Q: What is the target, and where does the binder sit?

A: It is an ArsR-type helix-turn-helix domain protein from candidate-phyla bacteria. The binder, a nanobody, covers parts of several helices, a strand and adjoining loops. What follows describes computed structures and predicted changes in binding, with nothing measured.

Q: Here are the sequences, each numbered sequentially rather than by an antibody scheme.

Target: MKCTQKSDLESISNILTIVSQPNRLQIICLLNKGELCVCKITDALDLKQNLISHHLNLLKNIGLLNTRREGKNIFYSLDKATYKIFQKNIKNIFSL

Starting binder: EVQLVESGGGLVQAGGSLRLSCVASGITFSNDKLAWYRQPPGNERDWVATIANKYTYYADSVKGRFTVSRDNAKNTLYLQMNSLEPEDTATYYCWDNDNNIWGQGTLVTVSS

Folding the sequences together gives this model.
């Protein structure tokens, strides 16, 4: 008997690998309140924009973020569907 | 002009299969985050499946029955739907997150 299915373990393991970095955790924390442009994220973390963009790209590539372009600005938000799957798997594995 | 066009919908008996396609024009999907949504008659649009790079995600209601994939050479997103149920009846929409565009939808009707 396994705690959860193999595909769910692989999914959560992939996401945990990406989110385990402190700056990426902080970005997720900020985005829980709604979408933000890169400039606001950069200001909040006090890091160079190219480093913030790198973190955002990794989070987007695993499927956790959505983007919306407005002129020259790119806005990021949590993908509610993917994020809920992640939350469910965390709750299941850690008995939350 | 940028467009997503879904096709492959139709009437199918419960237990049957359909393969939906979504072809992009005016853009290339490349590594865009792509998704399928569906809107059952008289209801809100619900998320079905997402593909982001090599990672795929499915709503609980379709997991194990539906498979999302893409063929970048054909600029096409696919949804293979197996073991269809009447509850799968909906208009299915393709979404490209990176370009924030939706297709016009393709109707799937699953009869009992």
């Amino acid at each position: 008997m396994k705690c959860t299915q193999k595909s769910d373990l692989e999914s959560i393991s992939n996401i945990l690998t990406i989110v385990s970095q402190p700056n990426r955790l902080q970005i997720i924390c900020l985005l829980n309140k709604g979408e933000l442009c890169v400039c606001k994220i950069t200001d909040a973390l006090d890091l160079k924009q190219n480093l913030i963009s790198h973190h955002l790209n990794l989070l987007k590539n695993i499927g956790l973020l959505n983007t919306r372009r407005e002129g020259k600005n790119i806005f990021y938000s949590l993908d509610k569907a993917t994020y809920k799957i992640f939350q469910k798997n965390i709750k299941n594995i850690f008995s939350l | 002009e940028v467009q997503l066009v879904e096709s492959g919908g139709g009437l199918v008996q419960a237990g049957g299969s359909l393969r939906l396609s979504c072809v992009a024009s005016g853009i290339t999907f490349s590594n865009d985050k792509l998704a399928w949504y569906r809107q059952p008659p008289g209801n809100e649009r619900d998320w079905v499946a997402t593909i982001a790079n090599k990672y795929t995600y499915y709503a609980d209601s379709v997991k194990g029955r539906f498979t999302v994939s893409r063929d970048n050479a054909k600029n096409t997103l696919y949804l293979q739907m197996n073991s269809l149920e009447p509850e799968d009846t909906a208009t299915y929409y393709c979404w490209d997150n990176d370009n924030n565009i939706w297709g016009q939808g393709t109707l799937v009707t699953v009869s009992s």

How does p.Tyr55Leu with p.Tyr57Leu and p.Asn97Leu fare?

A: It brings a large predicted loss. Originally, in CDR2, Tyr55 rests against target Asn14 and Ile62, while Tyr57 lies on target Ile15, Ile62 and Thr82 and hydrogen-bonds to the Ile62 backbone. Asn97, in CDR3, hydrogen-bonds to target Asn66 and Thr67. Leucine side chains offer neither rings nor hydrogen bonds. No reliable pose emerges, so explanations are inferences from the old contacts.

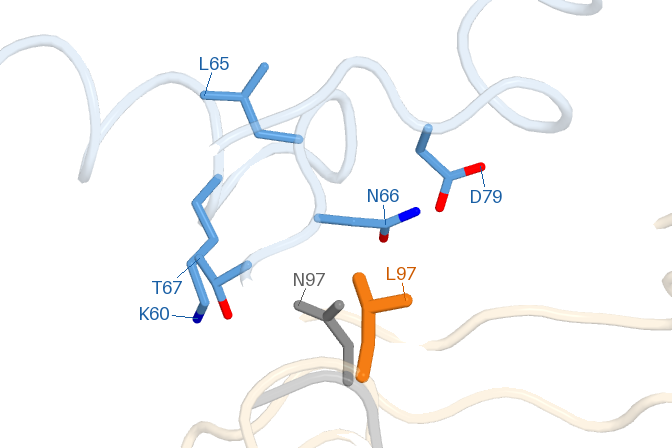
The swap p.Asn97Leu, overlaid on the earlier pose near target Asn66 and Thr67, with the old side chain gray, the new one orange and target residues blue. These views use one predicted model apiece and draw its polar contacts as dashes; the text goes by what most predictions agree on, which may be fewer bonds.

Q: What about p.Lys33Arg, p.Asn53Tyr and p.Tyr55Trp?

A: Computed binding goes down sharply. Lys33, in CDR1, forms a salt bridge with target Asp79 and hydrogen-bonds to Asn66 and the backbone of Gly63 and Leu65. Arginine keeps the charge, but its broad tip may not fit. Both CDR2 swaps also add bulk, and the complex is too uncertain to separate these effects.

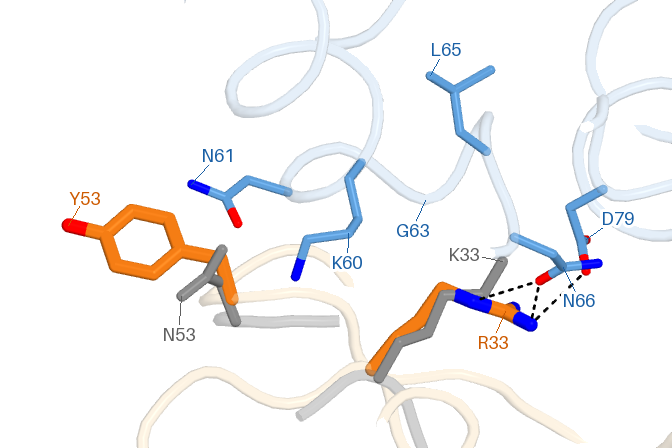
The swaps p.Lys33Arg and p.Asn53Tyr near target Asn61, Asn66 and Asp79.

Q: And p.Lys33Ile, p.Ala52Arg and p.Asn97Trp?

A: This candidate is predicted to bind far worse, with no dependable placement. Isoleucine cannot pair with target Asp79, and tryptophan is unlikely to reproduce Asn97's bonds. Ala52, in CDR2, just grazes target Lys60 through Gly63, where arginine could crowd the surface.

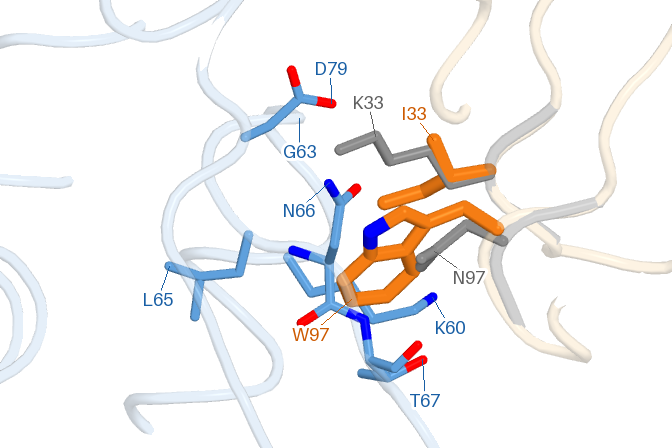
The swaps p.Asn97Trp and p.Lys33Ile, overlaid on the earlier pose near target Thr67 and Asp79.

Q: What do p.Lys33Leu, p.Asn53Tyr and p.Tyr55Ala do?

A: Predicted affinity decreases greatly. Leucine lacks lysine's charged tip, and alanine leaves little to cover target Ile62. Asn53 only brushes target Asn61, and without a trustworthy pose, tyrosine's effect there is unknown.

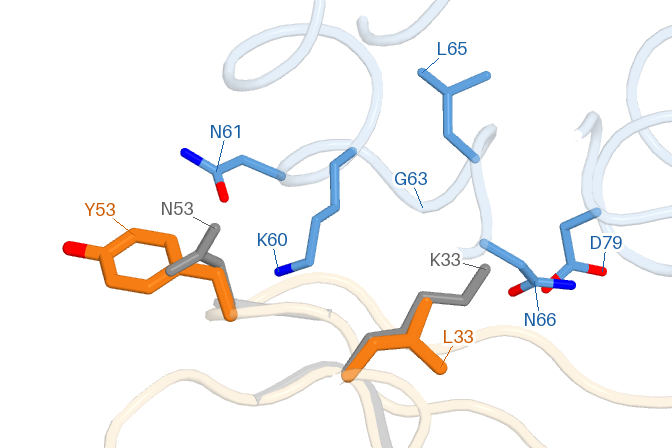
The swaps p.Lys33Leu and p.Asn53Tyr, overlaid on the earlier pose near target Asn61 and Asp79.

Q: How about p.Asn31Tyr, p.Asn53Leu and p.Asn97Tyr?

A: The predicted loss is large, and the binder's position becomes uncertain. Asn31, in CDR1, and Asn53 hardly reach target Lys60 and Asn61, respectively. Asn97 has more to lose, and a bulky ring may fit poorly where its small amide meets the target strand.

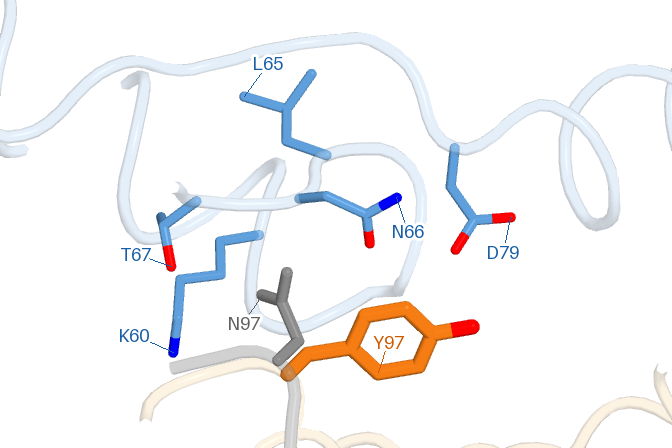
The swap p.Asn97Tyr near target Lys60, Asn66 and Thr67.

Q: What comes of p.Tyr55Asn, p.Tyr57Leu and p.Asn100Arg?

A: Computed binding goes far down, leaving no credible pose. Asn100, in CDR3, has no steady contact to give up, so the likelier cause is removing both rings from the hydrophobic patch around target Ile15 and Ile62.

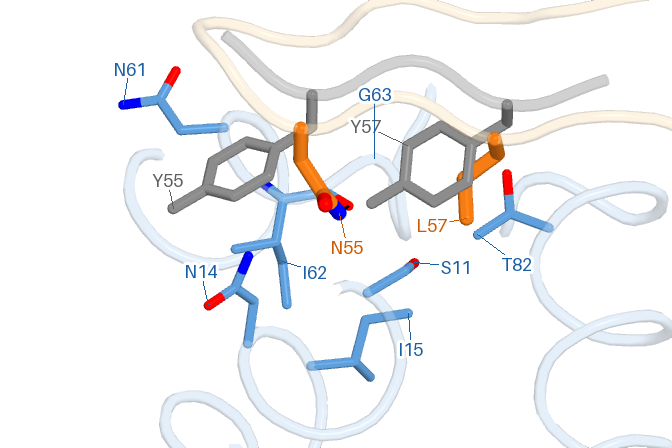
The swaps p.Tyr57Leu and p.Tyr55Asn near target Asn14, Ile15 and Ile62.

Q: And p.Lys33Tyr, p.Trp95Arg and p.Asn100Glu?

A: Predicted affinity decreases steeply, and the docking is unresolved. Tyrosine cannot supply the salt bridge to target Asp79. Trp95, in CDR3, only skims target Asn66, though it might support the binder's own loop.

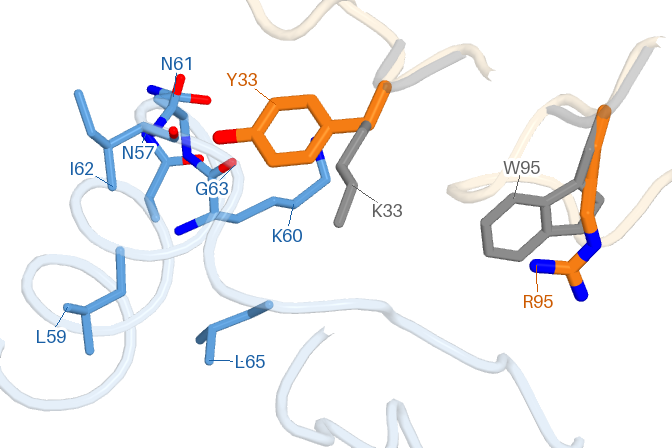
The swaps p.Lys33Tyr and p.Trp95Arg, overlaid on the earlier pose near target Lys60, Gly63 and Leu65.

Q: What happens with p.Asn53Ser, p.Tyr57Val and p.Asp98Ser?

A: The binder is predicted to bind much worse and finds no convincing position. Valine is probably too short to span target Ile15, Ile62 and Thr82, while serine removes the salt bridge from CDR3's Asp98 to target Lys60.

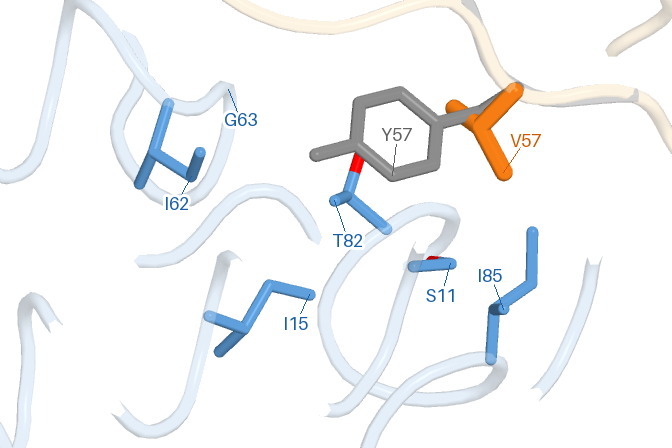
The swap p.Tyr57Val, overlaid on the earlier pose near target Ile15, Ile62 and Thr82.

Q: How do p.Lys33Phe, p.Tyr55Arg and p.Tyr57Asn fare?

A: They give a large predicted loss, with no reliable complex. They put a nonpolar ring where charge meets target Asp79, and polar groups where rings cover target isoleucines, plausibly mismatching both regions.

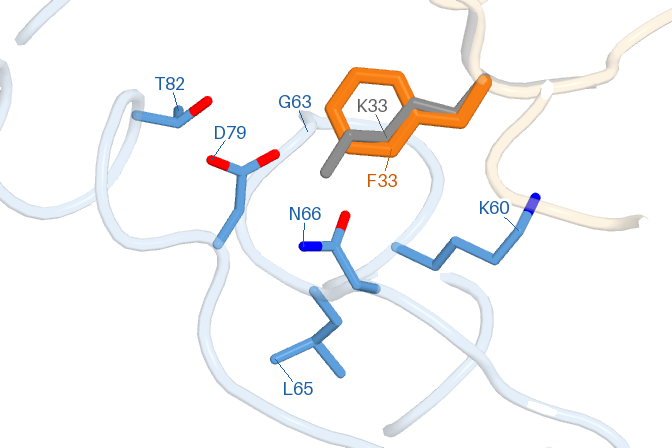
The swap p.Lys33Phe, overlaid on the earlier pose near target Asn66 and Asp79.

Q: What about p.Lys33Thr, p.Asp98Thr and p.Asn100Gln?

A: Computed binding goes down heavily, and no pose is well supported. Short, neutral threonines cannot keep the salt bridges to target Asp79 and Lys60, which probably matters more than lengthening the uninvolved Asn100.

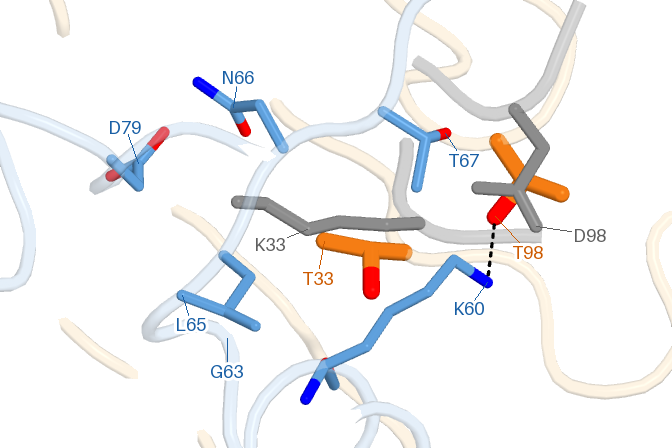
The swaps p.Lys33Thr and p.Asp98Thr near target Lys60 and Asp79.

Q: And p.Tyr55Lys, p.Tyr58Phe and p.Trp95Phe?

A: Predicted affinity decreases markedly, with no clear placement. Tyr58, in CDR2, merely grazes target Ile85, and both it and Trp95 are replaced by aromatics. That makes lysine the main suspect, since it exchanges a ring for a charge beside target Ile62.

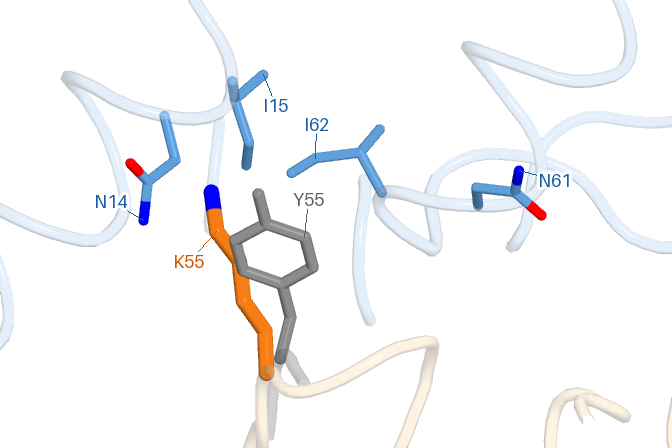
The swap p.Tyr55Lys, overlaid on the earlier pose near target Asn14 and Ile62.

Q: What do p.Lys33Ser, p.Tyr58Val and p.Asn97Met do?

A: The result is a large predicted loss and an uncertain pose, so the starting binder remains the best design so far. Serine lacks the reach and charge for target Asp79, and methionine lacks the amide that bonds to the target strand.

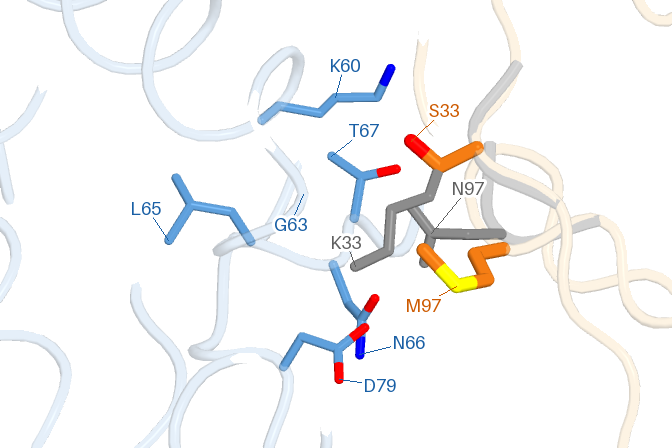
The swaps p.Lys33Ser and p.Asn97Met, overlaid on the earlier pose near target Asn66, Thr67 and Asp79.

Q: How about p.Tyr55Phe, p.Tyr57Phe and p.Tyr58Arg?

A: This is a predicted gain, and it becomes the best design so far. Phe55 keeps target Asn14 and Ile62 and adds Ile15. Phe57 loses its Ile62 contacts, including the hydrogen bond, but retains target Ile15 and Thr82 and picks up Gly63, Leu64 and Ile85. Arg58 stays marginal, while binder Thr50 now meets target Thr82. Preserving the rings seems to suit this hydrophobic patch, although no swap is isolated.

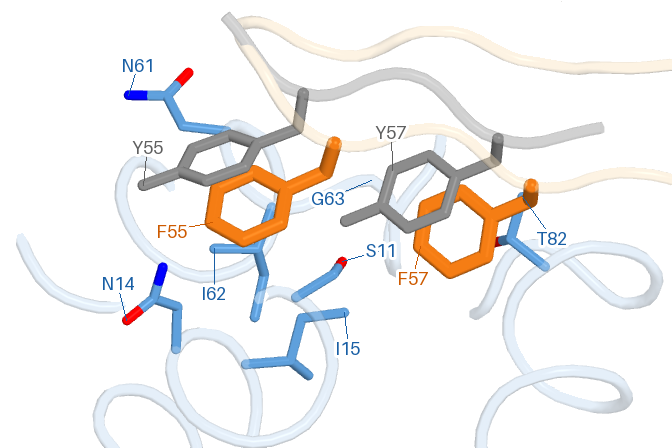
The swaps p.Tyr57Phe and p.Tyr55Phe near target Asn14, Ile15, Ile62 and Thr82.

Q: From there, what do p.Phe57Tyr, p.Arg58Tyr and p.Asn97Asp do?

A: Predicted affinity increases, and these swaps are carried forward alongside Phe55. Tyr57 regains its bond to the target's Ile62 backbone, keeping Thr82 and Ile85 but releasing Ile15, Gly63 and Leu64. Tyr58 remains peripheral.

Asp97 keeps asparagine's contact with target Asn66 and the Thr67 backbone, bonds further to Thr67, and adds a salt bridge to Lys60. Binder Lys33 now also leans on target Lys60, and binder Asn100 bonds to the backbone of target Thr67 and Arg69. A similar shape with a complementary charge plausibly helps, though the reversions may contribute.

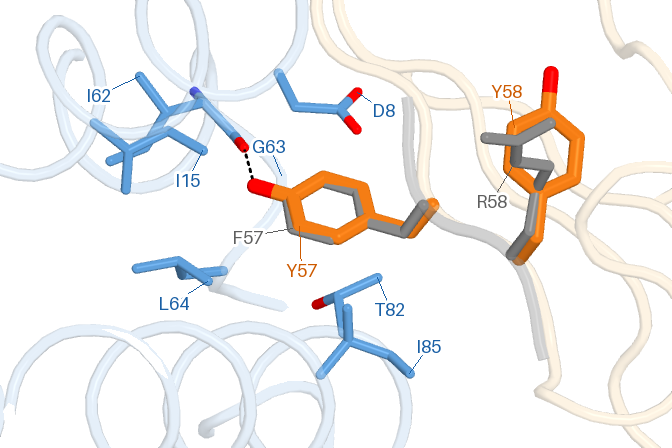
The swaps p.Phe57Tyr and p.Arg58Tyr near target Ile62, Thr82 and Ile85.

Q: What about p.Lys54Gln, p.Tyr57Phe and p.Asp97Glu on that design?

A: Computed binding goes down sharply, the pose becomes unreliable, and none is kept. Lys54, in CDR2, scarcely reaches target Asn14. Phe57 gives up the bond to target Ile62, but appears in an earlier predicted gain. Suspicion therefore falls on glutamate, whose extra length may misalign the bonds to target Lys60 and Thr67.

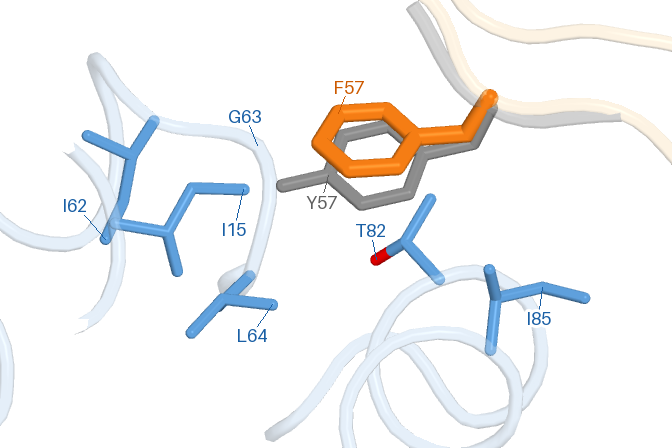
The swap p.Tyr57Phe, overlaid on the earlier pose near target Ile62, Thr82 and Ile85.

Q: And p.Thr28Ser, p.Ser30Ala and p.Phe55Tyr?

A: Predicted binding is essentially unchanged, so the best design so far stands. Neither CDR1 position makes steady contact before or after. Tyr55 covers target Asn14, Ile15 and Ile62 just as Phe55 does, suggesting that the ring matters more than the hydroxyl.

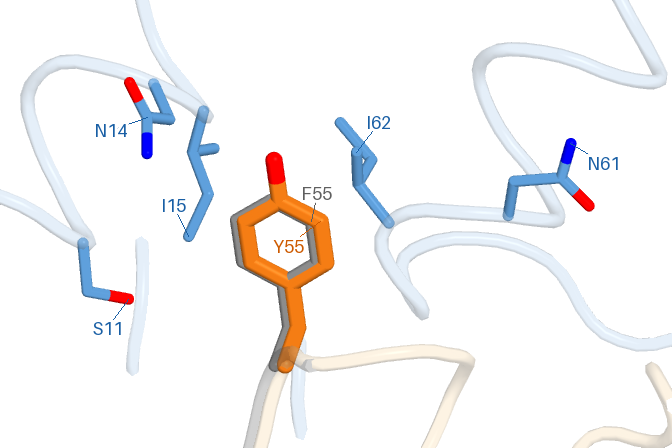
The swap p.Phe55Tyr near target Asn14, Ile15 and Ile62.

Q: Which design is best overall?

A: The one carrying just p.Tyr55Phe and p.Asn97Asp relative to the start. It is predicted to bind far better, with a confidently modelled interface. Since restoring Tyr55 appears neutral, Asp97 is the likelier source of that gain.

Its sequence: EVQLVESGGGLVQAGGSLRLSCVASGITFSNDKLAWYRQPPGNERDWVATIANKFTYYADSVKGRFTVSRDNAKNTLYLQMNSLEPEDTATYYCWDDDNNIWGQGTLVTVSS

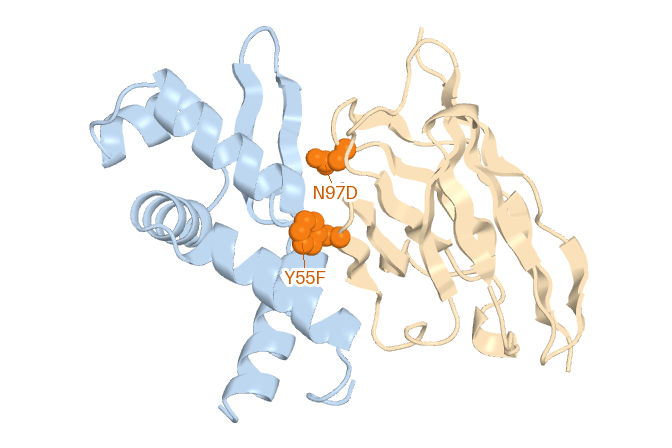
The final complex, with the target pale blue, the binder pale orange and the side chains changed from the start as orange spheres.

Q: What does this target want from a binder?

A: The predictions favor phenylalanine or tyrosine at binder positions 55 and 57, over the patch around target Ile15, Ile62 and Thr82. They favor Lys33 facing target Asp79, and short acidic side chains at 97 and 98 facing target Lys60, with Asp97 also bonding to Thr67. In support, binder Asn53 and Asn100 bond to target backbone, Thr50 meets target Thr82, and the framework contributes Trp47 against target Ala81 and Ile85 and Asp60 against target Lys88.

They argue against replacing Lys33, even with arginine, removing the rings at 55 and 57, putting longer or hydrophobic residues at 97, and neutralizing Asp98. Because these swaps come in combinations, each individual warning remains an inference.